# Designing a minibinder against a MIP18 family-like protein

The target is a bacterial MIP18 family-like domain-containing protein.

Target sequence: MPHFTADDVREHLKTVYDPEIGINIVDLGLIYDIDLTERDDKTDVLVTMTLTSMGCPLGPIIMQELTRALDGLPNLGEVDVNLVWSPPWTPDMMSEEAKDELGIW

Starting binder sequence: PRSAEDLRLLRRFERLIDRYERVLRDDPDNVAALRELQEELTDIMIRAYRRLGRDIDEREFREMMAEQAKDPRNFLIYAKLERRRFRRTL

All structures and outcomes here are computed rather than measured, so real binding may differ.

## 1. R51Q

What happens when R51Q replaces an arginine in the binder's second helix with neutral glutamine?

Prediction: Computed binding stays about level, and the starting sequence remains the working design. Neither Arg51 nor Gln51 makes a lasting contact with the target. Elsewhere, binder Arg84 adds a packing contact with target Glu101, but this brings no clear advantage.

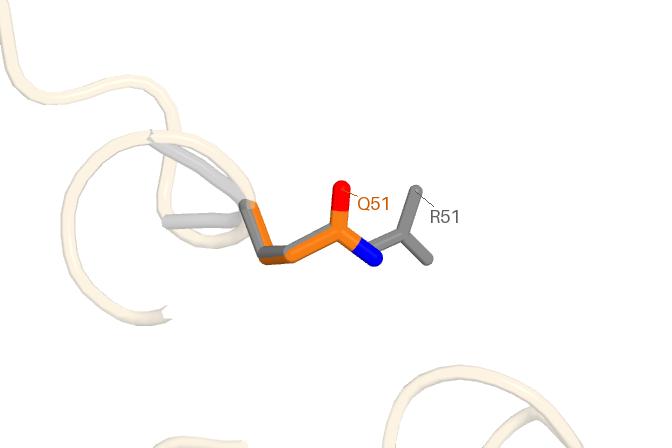
Close-up of R51Q, with the old side chain in gray and the new one in orange; target residues, otherwise blue, are too distant to be drawn. Each close-up shows one of several predicted models, with close polar atoms joined by dashes; only those that persist from model to model count as bonds in the text.

## 2. R19E

R19E reverses a charge in the binder's first helix. How does the design respond?

Prediction: There is no appreciable change, and the substitution is not kept. Position 19 has no stable partner on the target as either arginine or glutamate, which probably explains why either charge is tolerated.

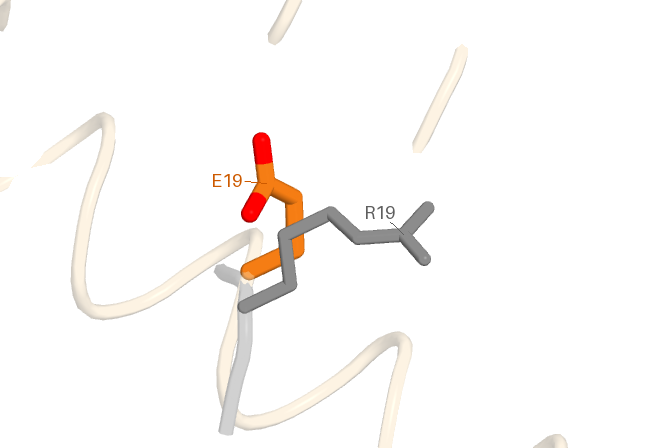
Close-up of R19E, with no target residue near enough to appear.

## 3. I77L

Does it matter if I77L exchanges isoleucine for its isomer leucine in the binder's fourth helix?

Prediction: The design is superior by the score and becomes the working design. Ile77 rests against target Pro91 and Ile104, whereas Leu77 keeps only the Pro91 contact. Two turns along the helix, however, binder Arg84 gains packing against target Ile23 and Glu101.

Leucine branches farther from the backbone than isoleucine and generally suits a helix better. The benefit may therefore come from how the helix settles against the target, since the contacts of position 77 alone do not explain it.

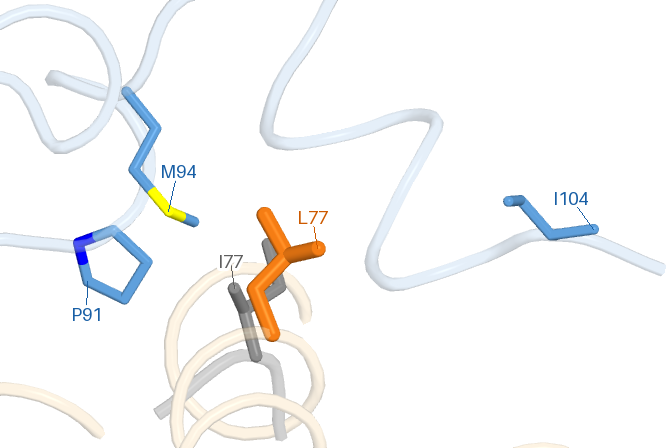
Close-up of I77L with target Pro91, Met94 and Ile104.

## 4. A32R

A32R puts a long, positively charged side chain in place of alanine in the binder's second helix. What follows?

Prediction: The two designs are about even by the score, so Ala32 stays. Neither residue engages the target consistently. The target is rich in acidic residues, but extra positive charge seems to offer little where it has no partner.

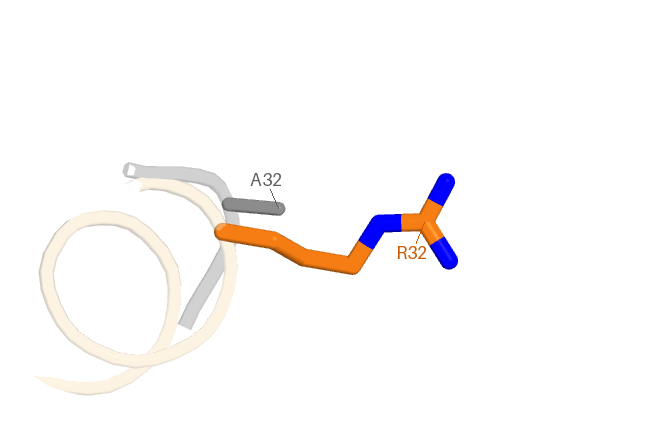
Close-up of A32R, with no target residue within drawing range.

## 5. R85Q

What is the effect of R85Q, which trades arginine for a shorter, uncharged polar residue in the binder's fourth helix?

Prediction: Computed binding goes down sharply, and the working design keeps Arg85. This arginine forms salt bridges with target Asp18 and Glu20, hydrogen-bonds to Thr52, and lies against Glu20 and Ile21.

With glutamine, the binder cannot be placed reliably on the target, so there are no new contacts to describe. Arg85 probably acts as an anchor, with the reach and charge to engage neighboring acidic side chains in a way that an amide cannot.

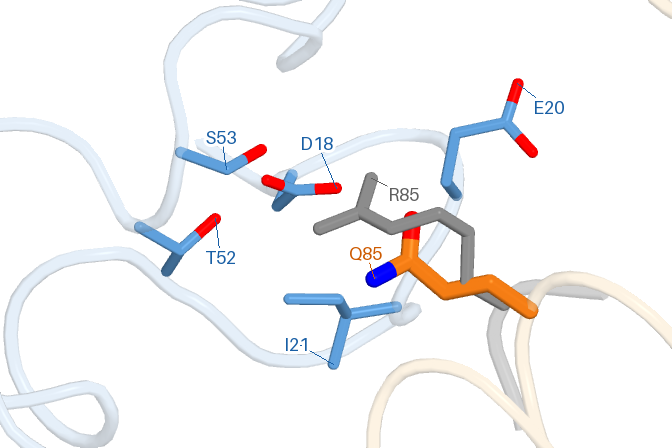
Close-up of R85Q with target Asp18, Glu20, Ile21, Thr52 and Ser53.

## 6. R88Q

R88Q makes the same exchange one turn farther along the binder's fourth helix. How does it fare?

Prediction: The result is a predicted loss, and the substitution is dropped. Arg88 hydrogen-bonds to the backbone of target Glu20 and leans on Ile21, while Gln88 only grazes Glu20. Binder Arg84 also loses its contact with target Ile23.

A hydrogen bond appears between binder Tyr49 and target Ser53, but does not make up the difference. Glutamine can donate hydrogen bonds too, so its shortcoming here may be reach.

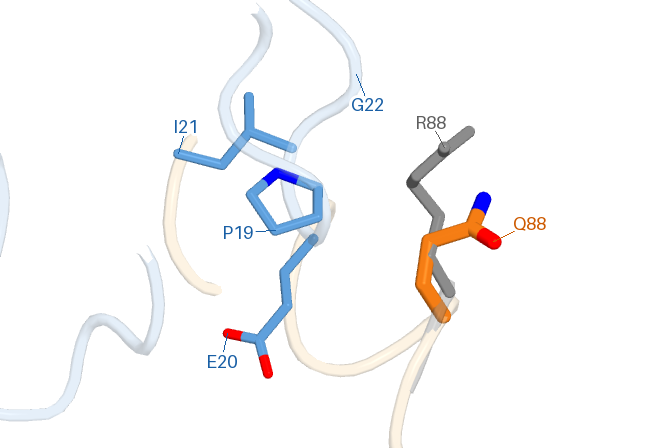
Close-up of R88Q with target Pro19, Glu20, Ile21 and Gly22.

## 7. Y49D

In the binder's second helix, Y49D replaces an aromatic side chain with a small acidic one. Does the design change?

Prediction: It is far inferior by the score, so Tyr49 is retained. In the working design, Tyr49 only brushes target Ser53, and Asp49 has no persistent contact at all. Other contacts disappear too: binder Leu81 with target Thr52, and binder Thr89 with target Glu20.

The tyrosine's faint direct contact does not account for so large an effect. Its ring may support the binder's own structure, or the new negative charge may be unwelcome near an acidic target.

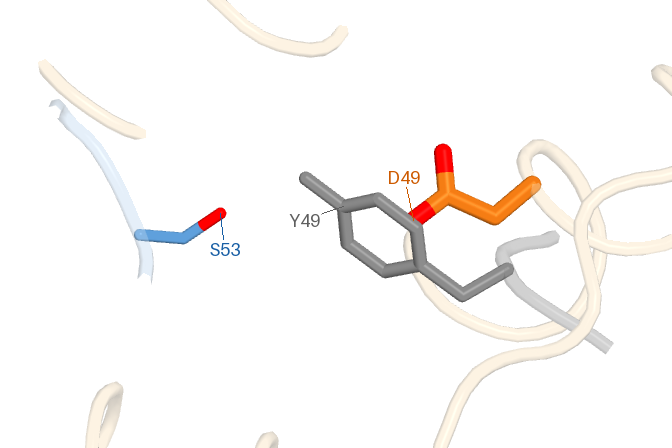
Close-up of Y49D with target Ser53.

## 8. R54Y

What does R54Y do by placing tyrosine in the loop between the binder's second and third helices?

Prediction: Computed binding goes down, and the working design is unchanged. Arg54 forms a salt bridge with target Glu20. Tyr54 hydrogen-bonds to that glutamate instead and sits against Glu20, Cys56 and Pro57.

The tyrosine touches more of the target, yet the design fares worse. This suggests that pairing with the charge of Glu20 is worth more here than the added surface contact.

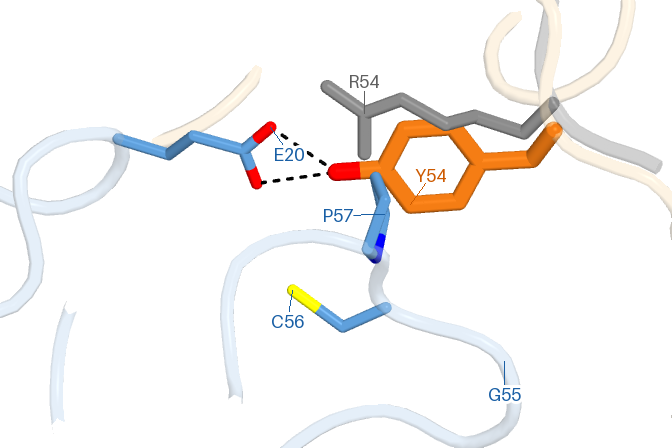
Close-up of R54Y with target Glu20, Gly55, Cys56 and Pro57.

## 9. R88V

R88V introduces a small hydrophobic residue near the end of the binder's fourth helix. How does it compare with arginine?

Prediction: The valine design is inferior by the score and is set aside. Val88 makes only marginal contact with target Glu20, giving up arginine's hydrogen bond to that residue's backbone and its contact with Ile21. As with glutamine, binder Tyr49 gains a hydrogen bond to target Ser53 while binder Arg84 loses target Ile23. Valine's short side chain has no hydrogen-bond donor, which likely leaves it unable to stand in for arginine.

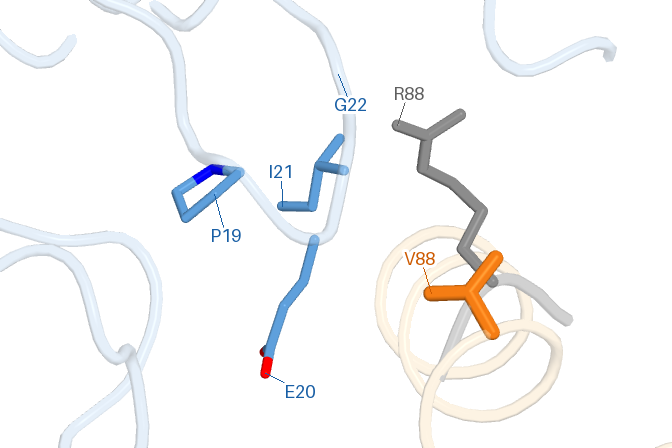
Close-up of R88V with target Pro19, Glu20, Ile21 and Gly22.

## 10. L77W

What comes of L77W, which puts a bulky aromatic side chain into the binder's fourth helix?

Prediction: Neither a gain nor a loss emerges, and Leu77 remains in the working design. Trp77 preserves leucine's contact with target Pro91 and extends to Asp92 and Lys99. There appears to be room for a large ring, but its added partners are charged residues, which may offer little hydrophobic burial in return.

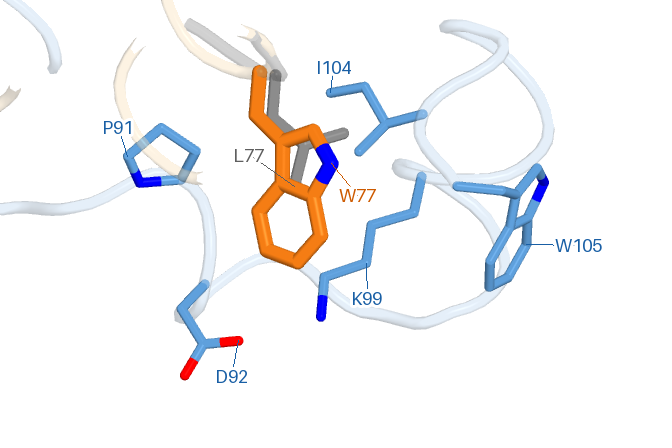
Close-up of L77W with target Pro91, Asp92, Lys99, Ile104 and Trp105.

## 11. I44V

I44V shortens a side chain in the binder's second helix by one carbon. Is there a difference?

Prediction: Computed binding is essentially unchanged, and the substitution is not carried forward. Neither Ile44 nor Val44 holds a contact with the target, and the binder seems to accommodate this modest trimming.

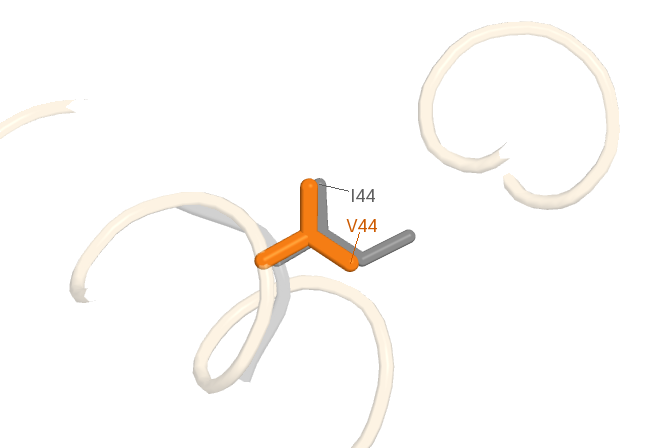
Close-up of I44V, with no target residue close enough to show.

## 12. R88I

How does the design fare with R88I, which places isoleucine in the binder's fourth helix?

Prediction: This is a predicted loss, so Arg88 stays. Ile88 scarcely reaches target Glu20 and keeps neither the backbone hydrogen bond nor the Ile21 contact. Binder Tyr49 picks up target Ser53 and Gly55, but binder Arg84 loses packing against target Ile23 and Glu101.

Glutamine, valine and isoleucine all fall short at this position. Their shared pattern suggests that it needs arginine's combination of length and a charged, hydrogen-bonding tip.

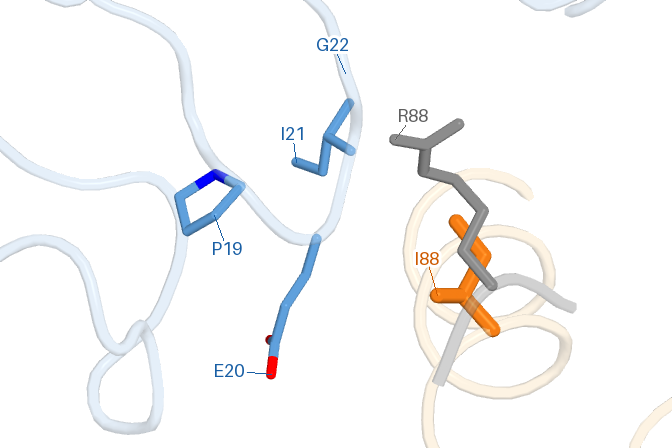
Close-up of R88I with target Pro19, Glu20, Ile21 and Gly22.

## 13. K80E

K80E turns a positive charge negative in the middle of the binder's fourth helix. What is the outcome?

Prediction: A large predicted loss follows, and the working design keeps Lys80. The lysine only skims target Leu102, while Glu80 lies against Ile104. Binder Tyr49 gains a contact with target Gly55, and binder Arg84 loses packing against target Ile23 and Glu101.

Similar changes elsewhere accompany the milder loss with R88I, so they are unlikely to be the whole explanation. Charge is a plausible cause, because the new glutamate faces the target segment that carries acidic Glu101.

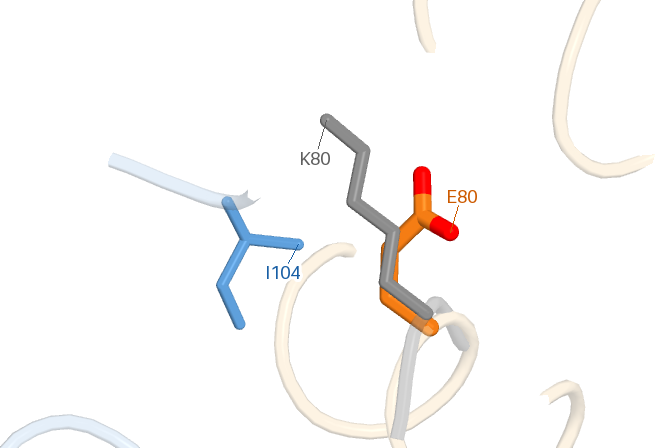
Close-up of K80E with target Ile104.

## 14. R85V

What happens when R85V replaces arginine with compact, nonpolar valine in the binder's fourth helix?

Prediction: Computed binding goes down steeply, and the substitution is discarded. Val85 still touches target Glu20, but the salt bridges to Asp18 and Glu20, the hydrogen bond to Thr52 and the Ile21 contact are gone. Binder Leu81 also loses target Thr52, and binder Arg84 loses packing against target Ile23 and Glu101.

Together with R85Q, this points to a need for a long, positive side chain, which may also hold its neighbors in place.

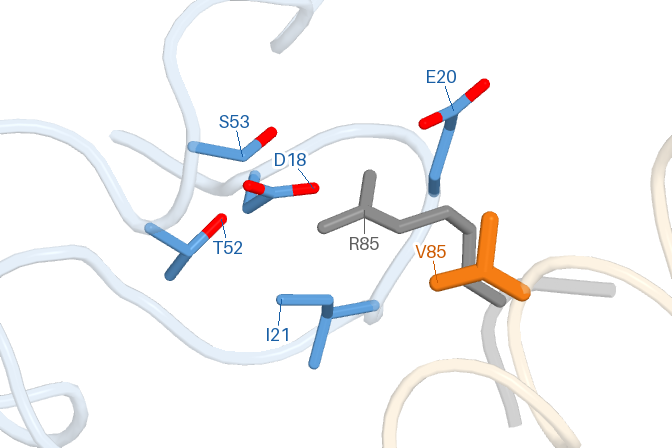
Close-up of R85V with target Asp18, Glu20, Ile21, Thr52 and Ser53.

## 15. Q68F

Q68F exchanges a polar amide for an aromatic ring in the binder's third helix. How does the design respond?

Prediction: It is far superior by the score and becomes the working design, with Leu77 still in place. Gln68 hydrogen-bonds to the backbone of target Trp89. Phe68 gives up that bond and settles against Trp89, Thr90 and Pro91.

Aromatic rings pair well with tryptophan and proline, and covering this surface probably outweighs a hydrogen bond that water could also supply. Wider changes may contribute: binder Leu24 and Arg73 now meet target Trp105, and binder Asn74 hydrogen-bonds to the backbone of target Asp92, although binder Leu81 loses target Thr52.

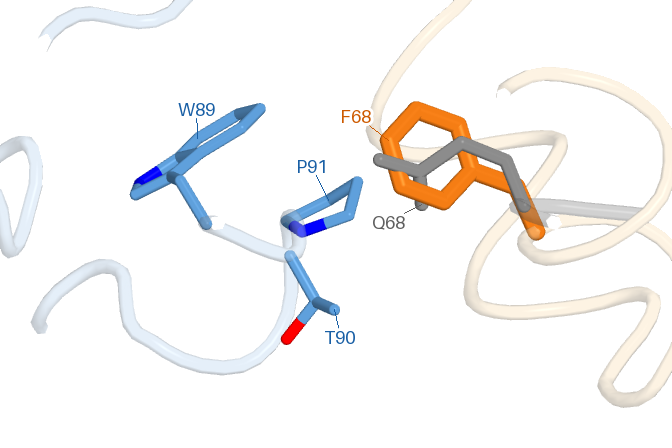
Close-up of Q68F with target Trp89, Thr90 and Pro91.

## 16. F68A

What is the effect of F68A, which reduces the same binder side chain to a methyl group?

Prediction: The predicted loss is large, so Phe68 stays. Ala68 maintains none of the ring's contacts with target Trp89, Thr90 and Pro91. Binder Leu24 also loses target Trp105, and binder Asn74 loses packing against target Pro91 and Asp92. This supports the inference that the ring both covers its own patch and steadies the surrounding interface.

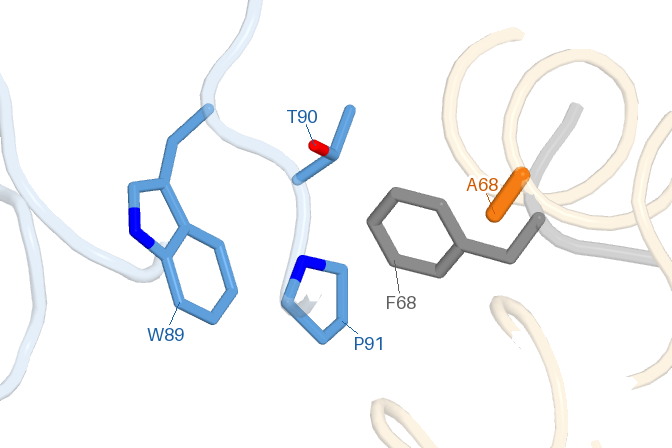
Close-up of F68A with target Trp89, Thr90 and Pro91.

## The final design

The best design overall carries I77L and Q68F and is far superior to the start by the score, with a confidently modelled interface.

Final binder sequence: PRSAEDLRLLRRFERLIDRYERVLRDDPDNVAALRELQEELTDIMIRAYRRLGRDIDEREFREMMAEFAKDPRNFLLYAKLERRRFRRTL

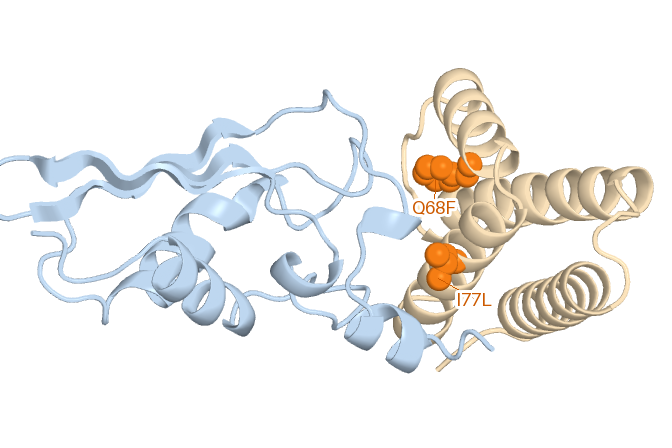
The whole final complex, with the target in pale blue, the binder in pale orange, and the side chains changed by Q68F and I77L as orange spheres.

## What this target wants from a binder

The predictions favor long, positive side chains facing the target's acidic loop around Asp18 and Glu20. Binder Arg85 is the most sensitive of those tested. In the final model, it and Arg54 form salt bridges with target Glu20, while binder Arg88 hydrogen-bonds to that residue's backbone.

At target Trp89 to Pro91, they favor hydrophobic cover: phenylalanine at binder position 68 and leucine at 77, where tryptophan does about as well. Binder Tyr78, Leu81 and Arg84 also line the modelled interface, though no substitution tests them directly.

The predictions argue against neutral replacements for binder Arg54, Arg85 or Arg88, against shrinking Phe68, and against acidic residues in place of Tyr49 or Lys80, even where the original contact looks slight. The substitutions at binder positions 19, 32, 44 and 51, which lack lasting target contacts, leave computed binding about where it is.